# Reshaping a minibinder on a Vibrionaceae β-barrel protein

The binder covered a largely hydrophobic stretch of strands, flanked by a short helix and loops, on an outer membrane protein with a β-barrel domain from Vibrionaceae. All structures and outcomes described here came from model predictions, and none was measured in an experiment.

Target sequence: MKKYLLALGLMMAVPFSAQASQAVGIFFGSPMSGIQYKHHDLRFSLGIDDFGLAFDKTFNLGSLTKDPGMNNLYTFVGAQYVDNKYNKLGVRGGIGFQVPVDSFEFYGEVGPTLYVVEDVDLELEGQLGFRIRF

Starting binder, 82 residues: VKISKKDQKKIVKDFKEIKKDLYKKLAEVEEEEEEEEEEGNEELVPALSFIKAIIIALIIILTVNTAALEVVLAIDDDDDHN

Modelled complex:
């Protein structure tokens, strides 16, 4: 192993430790429930009950408003696929809250999902979840 | 809720109008927030910041949903013939 790979690994590890910006968790809701991985402002979800995938970008509203009092609120947008007989592919968005407690993070969100396969269908959907940050 | 093709076109128009109004309101709220900060109004600044957060969230949600509907309508228009 070359000393450059070790040095690169150390530099990457230091920023991760200082930022603590990764999390894994579980969620329950509509259209799916399952497990998720969050990296910075990107969120990847895998539905287990019905197979599904979601990819979201989150925006911290405290940052967008420059008001730390809003740091527990976020908005999100994303795309999802859910393998059920009514709705498959959709675009989602909404507003949520997150409550960090030590390494844990509880969250809840709600928003519209616009399904676009066969028929256009607008549904109000939401989820509750729990993440462990590391 | 299923949305007919006629309603999809109406919704796109309405969302664009609402987004335009939200941008105007955001600019008004930001200007008022700066003025109240300079005057030291401790009660108004947090309220204006919350309103700003809601407006920003709505703009983002509307932008994504409008773009998705426009793509769907563009595909349908390409396939439709009178």
């Amino acid at each position: 192993m070359k000393k450059y790979l070790l040095a690169l690994g150390l530099m990457m590890a230091v920023p991760f430790s200082a930022q603590a910006s990764q999390a894994v968790g579980i969620f329950f809701g509509s259209p799916m429930s399952g497990i998720q991985y969050k990296h910075h402002d990107l969120r990847f979800s895998l539905g287990i009950d019905d197979f599904g995938l979601a990819f979201d970008k989150t925006f911290n509203l405290g940052s967008l408003t420059k008001d730390p009092g809003m740091n527990n609120l976020y908005t999100f947008v994303g795309a999802q696929y859910v393998d059920n007989k009514y709705n498959k592919l959709g675009v989602r968005g909404g507003i949520g809250f997150q409550v960090p407690v030590d390494s844990f993070e509880f969250y809840g969100e709600v928003g519209p999902t616009l399904y676009v396969v066969e028929d256009v269908d607008l549904e109000l959907e939401g989820q509750l979840g729990f993440r462990i940050r590391f | 809720v299923k949305i007919s093709k006629k309603d999809q076109k109406k919704i796109v128009k309405d969302f664009k109008e609402i987004k335009k109004d939200l941008y105007k309101k955001l600019a008004e709220v930001e200007e008022e927030e700066e003025e109240e900060e300079e005057e030291g109004n401790e009660e108004l600044v947090p309220a204006l910041s919350f309103i700003k957060a809601i407006i920003i969230a709505l703009i983002i949600i509307l932008t994504v949903n409008t773009a998705a509907l426009e793509v769907v309508l563009a595909i349908d228009d390409d396939d439709d013939h009178n």

The binder's helix 2 ran from the target's Leu64, Asp67 and Met70, across the strands bearing Val77, Val91, Gly94 and Pro112, to its Leu114 and Val116. The binder's N-terminal loop formed backbone hydrogen bonds along the target's Val120 to Glu123, while helix 1 touched Val120 through the binder's Gln8.

Each round applied one or more substitutions to the working design, meaning the best binder up to that point, and was judged against it.

## Helix 2 over the target's strands

In round 1, N65P yielded a binder predicted to grip the target less firmly than the working design. The binder's Asn65, in helix 2, had only grazed the target's Val91, Pro112 and Leu114. The proline variant could not be placed with confidence, so its contacts were unknown. Proline lacks the backbone NH that a helix relies on, and it may have distorted this one. Asparagine stayed.

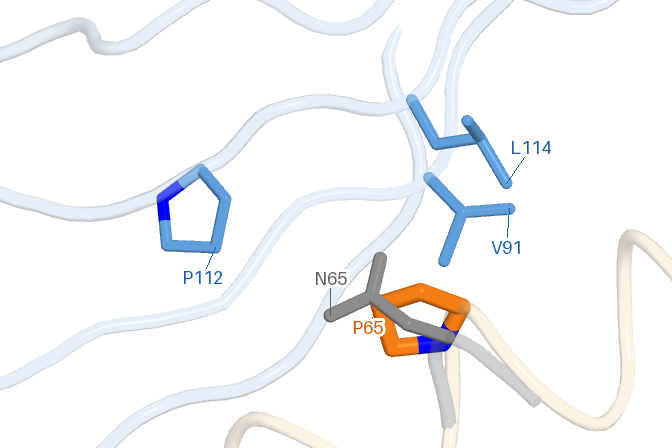
N65P, laid onto the earlier design's pose, with the old side chain in gray, the new one in orange and the target's Val91, Pro112 and Leu114 in blue. Each close-up shows one of several predicted models, with close polar atoms joined by dashes; the text follows the consensus of the predictions, so the two can differ.

For A57S in round 2, the computed binding verdict was favorable. The binder's Ala57 had lain just within reach of the target's Leu61, Thr75 and Ile95, whereas serine settled against Ile95. Farther along the helix, the binder's Ile60 gained contact with the target's Thr75, and its Ile61 with Gly93. The slightly larger side chain may have seated the helix more closely. A57S entered the working design.

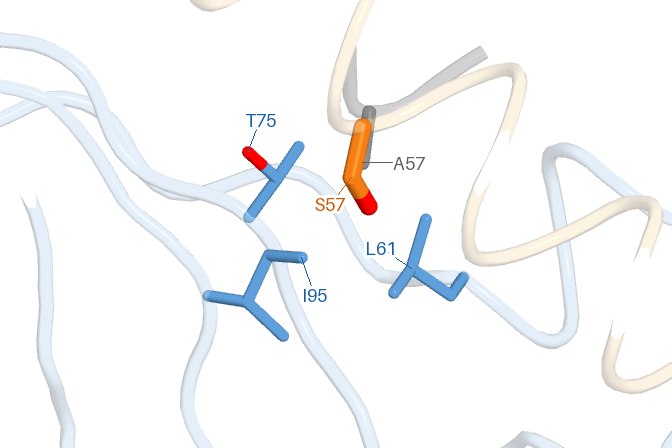
A57S beside the target's Leu61, Thr75 and Ile95.

With I61T in round 3, predicted affinity stayed put. The binder's Ile61 had rested on the target's Gly93, Gly94 and Pro112. Threonine still met Gly93 and Pro112 and formed a hydrogen bond to the Gly94 backbone, while the binder's Ile56 reached the target's Leu61. Glycines leave the backbone accessible to a hydroxyl, but that bond may only have offset the loss of hydrophobic bulk. The substitution was set aside.

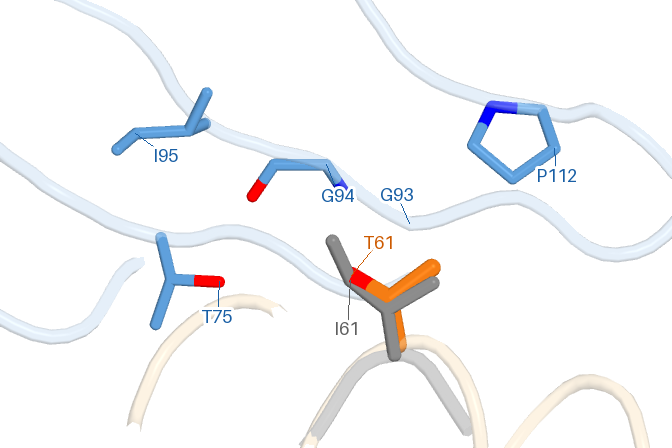
I61T among the target's Thr75, Gly93, Gly94, Ile95 and Pro112.

Round 4 brought N65L, and a binder expected to hold the target far more firmly. Where asparagine had brushed the target's Pro112 and Leu114, leucine made solid contact with Pro112. The binder's Lys2 also gained a salt bridge to the target's Asp119. Leucine favors helices and is easier to bury than a polar amide, which plausibly suited these nonpolar surroundings. N65L was carried forward.

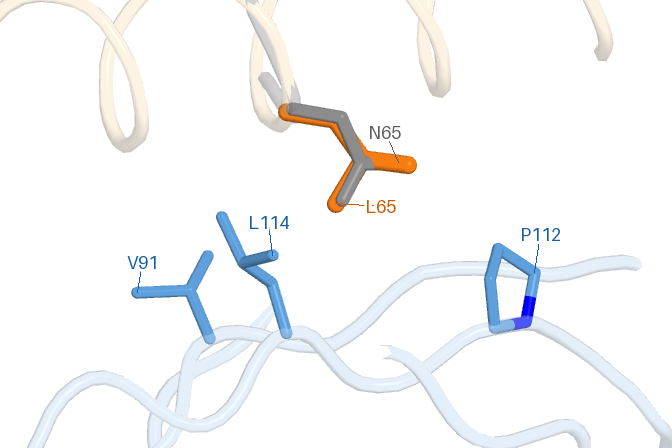
N65L facing the target's Val91, Pro112 and Leu114.

## The N-terminal loop and the two helices

The modelled verdict on V1S + I61T, in round 5, was favorable. At the binder's N-terminus, serine made the same backbone hydrogen bonds as valine to the target's Asp121, Leu122 and Glu123. The binder's Thr61 again bonded to the target's Gly94 backbone, now joined there by Ser57. The binder's Ser49 and Ile56 gained contact with the target's Met70 and Leu61, respectively, while its Ile60 left Phe59. I61T alone had been neutral before Leu65 arrived, so the gain could have come from Ser1, the changed background or the combination. Both substitutions were kept.

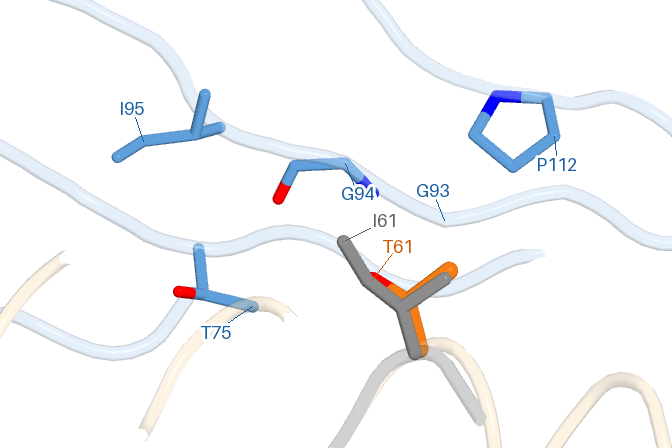
I61T with the target's Thr75, Gly93, Gly94, Ile95 and Pro112.

Round 6 tested I11V + E34A, and predicted affinity increased. Both positions lay in the binder's helix 1, and neither touched the target consistently before or after, so the contacts did not explain the gain. An effect on the binder's own fold was possible. Both joined the working design.

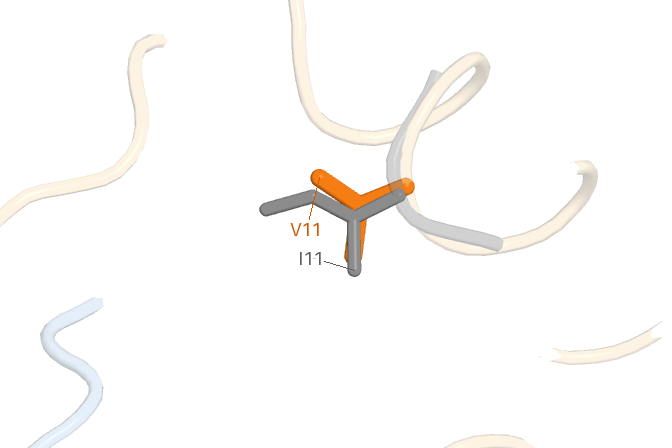
I11V, with no target residue near enough to be drawn.

In round 7, S49N + I56Y gave a binder predicted to grip about as firmly as the working design. In helix 2, Asn49 preserved serine's hydrogen bond to the target's Asp67 but lost Met70. Tyr56 kept isoleucine's contact with the target's Leu64 and traded Leu61 for Thr65. The binder's Lys52 lost its hold on that threonine, including a backbone hydrogen bond, while its Ile60 regained the target's Phe59. These exchanges apparently balanced out, and neither substitution was retained.

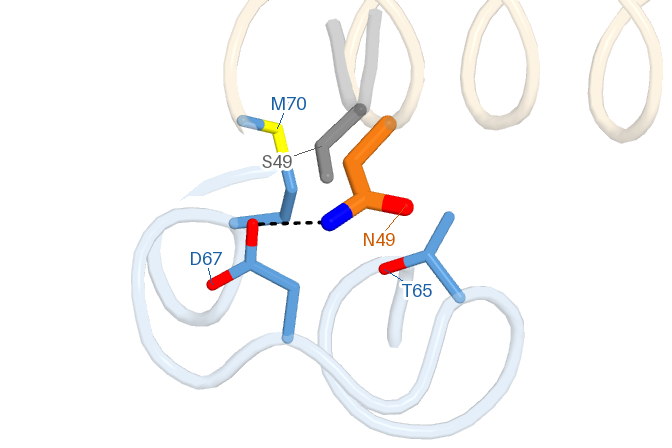
S49N near the target's Thr65, Asp67 and Met70.

For S1V + S57V in round 8, the computed verdict was strongly unfavorable. Restoring the binder's Val1 left its backbone bonds intact. Val57 touched the target's Thr75 and Ile95, as serine had, and added Leu61, while the binder's Val64 reached Val91. However, the binder's Ser49, Phe50 and Ile56 lost the target's Met70, Leu73 and Leu61, respectively. A branched side chain with no hydroxyl at position 57 may have unsettled this stretch of helix, though neither substitution was tested alone. Both serines stayed.

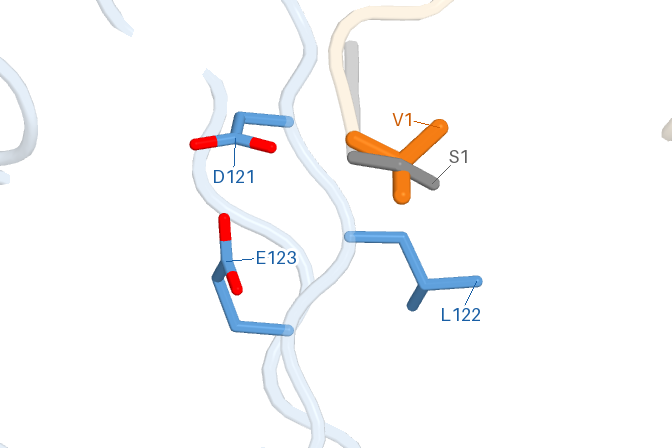
S1V alongside the target's Asp121, Leu122 and Glu123.

## Around the target's Leu114 and Leu122

With A68E in round 9, expected affinity fell sharply. The binder's Ala68, in helix 2, had sat against the target's Val91, and glutamate extended to Leu114 and Val116 as well. Those added contacts put a carboxylate among hydrocarbon side chains, where it probably gave up water with nothing to compensate its charge. Touching more of the target was no help here, and alanine remained.

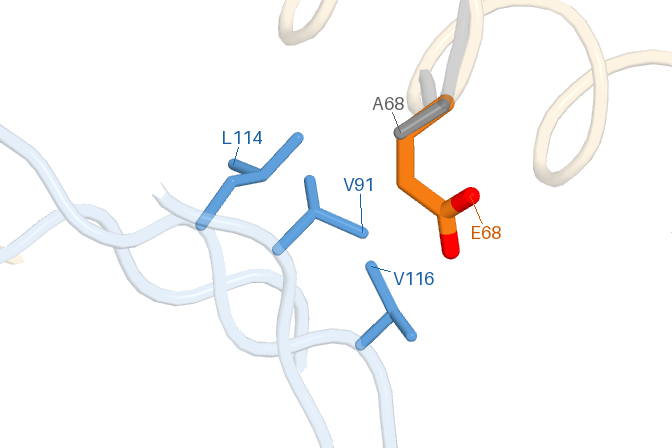
A68E among the target's Val91, Leu114 and Val116.

Round 10 combined S4P + F15W + E37K, yielding a binder predicted to hold the target more tightly. The binder's position 4, in the N-terminal loop, and position 37, in helix 1, had no lasting target contact before or after. Phe15 had none either, but the larger Trp15 reached from helix 1 to the target's Leu122. The binder's Leu65 also gained the target's Arg92. The new hydrophobic contact of the indole ring was a plausible contributor, although the three substitutions were never separated. All were carried forward.

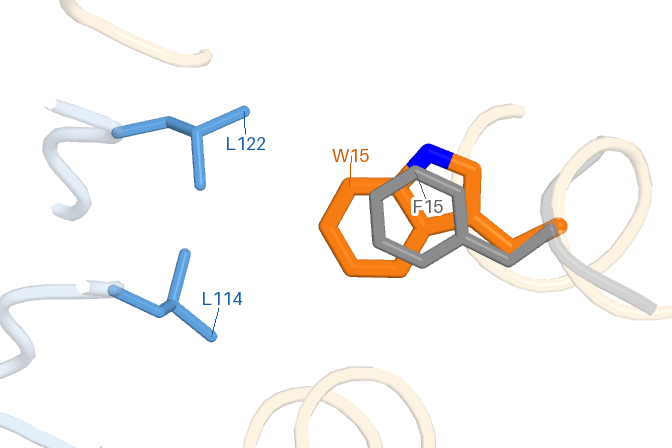
F15W near the target's Leu114 and Leu122, with the old binder laid onto the new pose.

## Helix 2 near the target's Thr75

The predicted binding verdict on S57T + I60V + L69M, in round 11, was neutral. The binder's Thr57 kept the target's Thr75 and Ile95 and added Gly94, but lacked the hydrogen bond that serine by then made to Thr75. Val60 met Thr75 just as isoleucine had. Met69 retained leucine's contact with the target's Val120 and added Leu114, while the binder's Leu65 lost Arg92. Threonine is about the size of valine, so its tolerance here hinted that polarity mattered at position 57. None of the three was adopted.

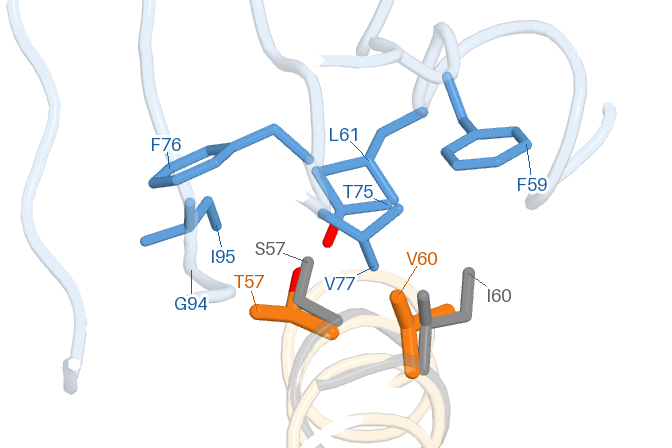
S57T and I60V with the target's Phe59, Leu61, Thr75, Phe76, Val77, Gly94 and Ile95.

In round 12, I60M + A74M left modelled affinity about where it was. The binder's Met60 kept isoleucine's contact with the target's Thr75 and stretched to Phe59, while position 74 stayed clear of the target. The binder's Val64 gained the target's Val91, and its Leu65 lost Arg92. Position 60 thus seemed to accept several nonpolar shapes. The working design was unchanged.

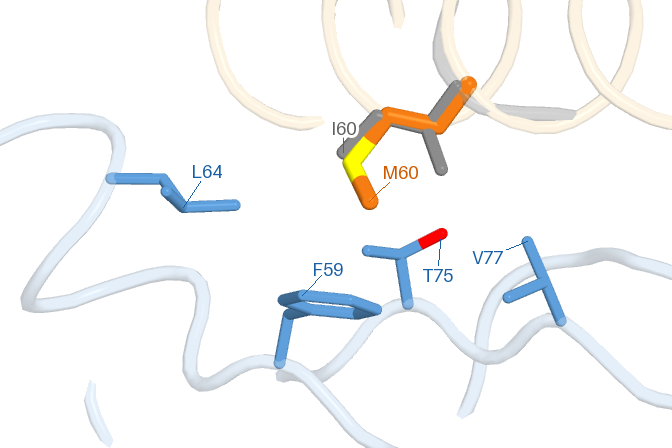
I60M beside the target's Phe59, Leu64, Thr75 and Val77.

## The binder's outer positions and the target's Pro112 patch

Y23E, in round 13, produced a binder expected to grip just as firmly as the working design. Neither tyrosine nor glutamate at this helix 1 position engaged the target. Unlike the charge at the binder's position 68, this one lay outside the interface, which probably made it harmless. It was not kept.

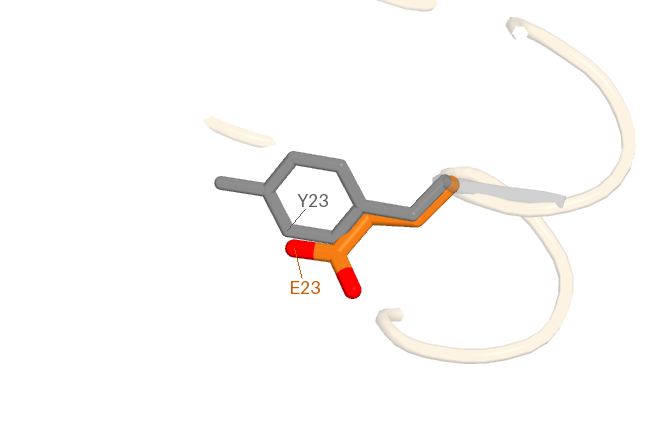
Y23E, with no target residue close enough to appear.

For A67S in round 14, the computed verdict was neutral. Although the binder's position 67 lay in helix 2, neither alanine nor serine held a persistent contact with the target, so the added hydroxyl had no evident partner there. Alanine stayed.

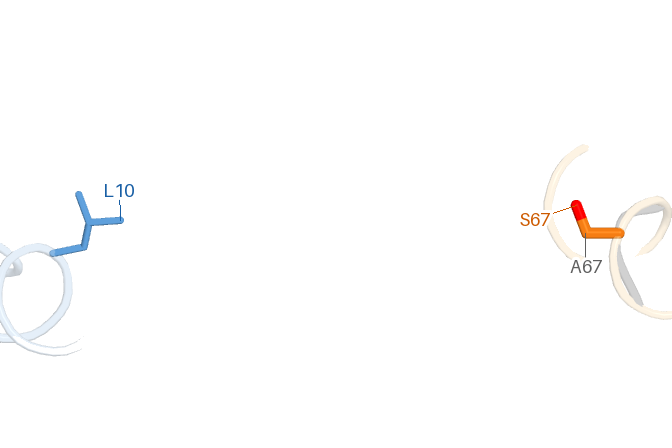
A67S with the target's Leu10.

With L65Y in round 15, predicted affinity decreased. Like leucine, the binder's Tyr65 touched the target's Val91, Arg92 and Pro112, and it added hydrogen bonds to the Gly93 and Pro112 backbones. Yet the binder's Thr61, though now resting against the target's Gly94, lost its hydrogen bond to that residue and its contact with Pro112. The bulky ring may have displaced its neighbor at a cost that the new bonds did not cover. Leucine was retained.

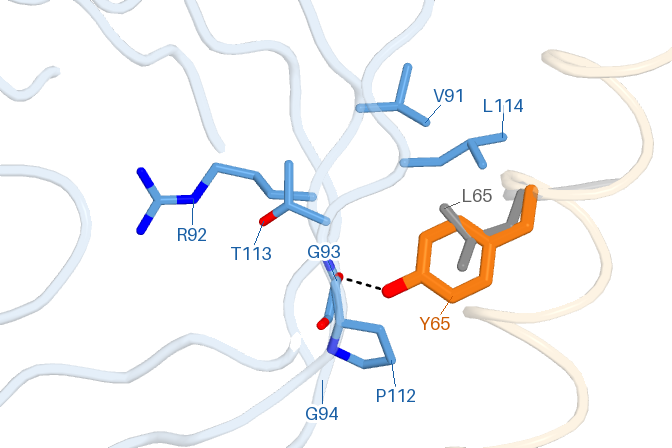
L65Y amid the target's Val91, Arg92, Gly93, Gly94, Pro112, Thr113 and Leu114.

Round 16 tried L65I, giving a binder predicted to hold on about as firmly. Isoleucine met the target's Leu114 in place of leucine's Val91, Arg92 and Pro112. The binder's Ser57 and Ile60 both lost the target's Thr75, and the serine's hydrogen bond went with it. The even outcome despite these losses suggested that a medium-sized aliphatic side chain at position 65 mattered more than its exact partners. The working design kept leucine.

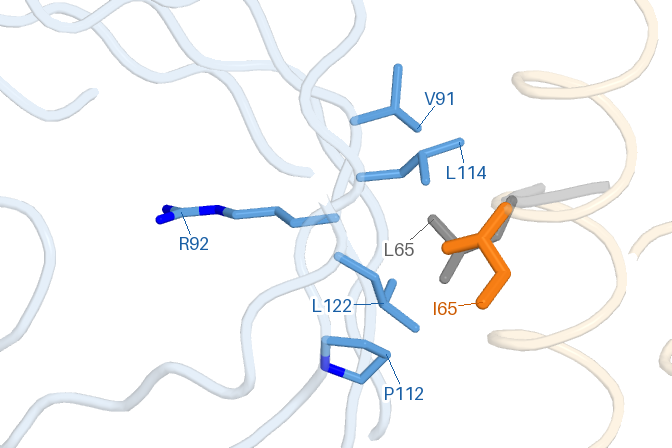
L65I near the target's Val91, Arg92, Pro112, Leu114 and Leu122.

The modelled verdict on D78A, in round 17, was neutral. Near the binder's C-terminus, neither aspartate nor alanine stayed in touch with the target, so removing the charge broke no evident interaction. The substitution was dropped.

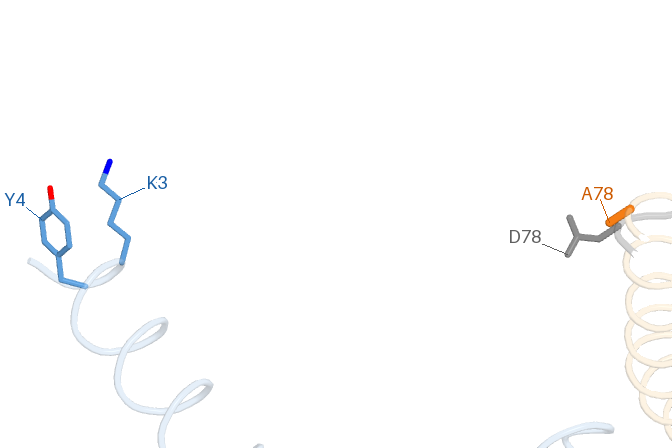
D78A with the target's Lys3 and Tyr4.

## What the predictions favored on this surface

The best design overall emerged from round 10 and carried V1S + S4P + I11V + F15W + E34A + E37K + A57S + I61T + N65L. It was predicted to bind far better than the starting design, with a confidently modelled interface.

Final binder: SKIPKKDQKKVVKDWKEIKKDLYKKLAEVEEEEAEEKEEGNEELVPALSFIKAIIISLIITLTVLTAALEVVLAIDDDDDHN

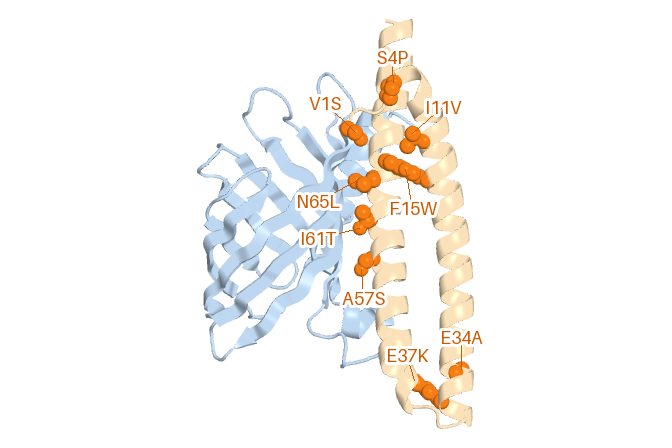
The whole final complex, with the target in pale blue, the binder in pale orange and the side chains that differ from the start as orange spheres.

The predictions favored a mostly nonpolar face on the binder's helix 2. The clearest preference was for leucine, or comparably isoleucine, at position 65, over the target's Val91, Pro112 and Leu114. Beside it, they favored a small, uncharged Ala68 against the target's Val91. Small hydroxyl side chains suited the binder's positions 57 and 61, near the target's Thr75 and the accessible Gly94 backbone, although Thr61 helped only as part of a pair. The binder's position 60 tolerated isoleucine, valine or methionine in the combinations tried.

Around this core, the best design kept hydrophobic contacts through the binder's Phe50, Ala53, Ile56, Val64, Leu69 and Val72, with its Ser49 and Lys52 hydrogen bonding to the target's Asp67 and Thr65. Its N-terminal backbone paired with the target's Val120 to Glu123, its Lys2 formed a salt bridge to Asp119, and its Trp15 covered Leu122. These features accompanied the best prediction without being individually tested.

The predictions disfavored proline or tyrosine at the binder's position 65, glutamate at 68 and, less certainly, valine at 57. Added contacts and hydrogen bonds did not by themselves raise predicted affinity, which appeared to depend on matching the local polarity while leaving neighboring side chains seated.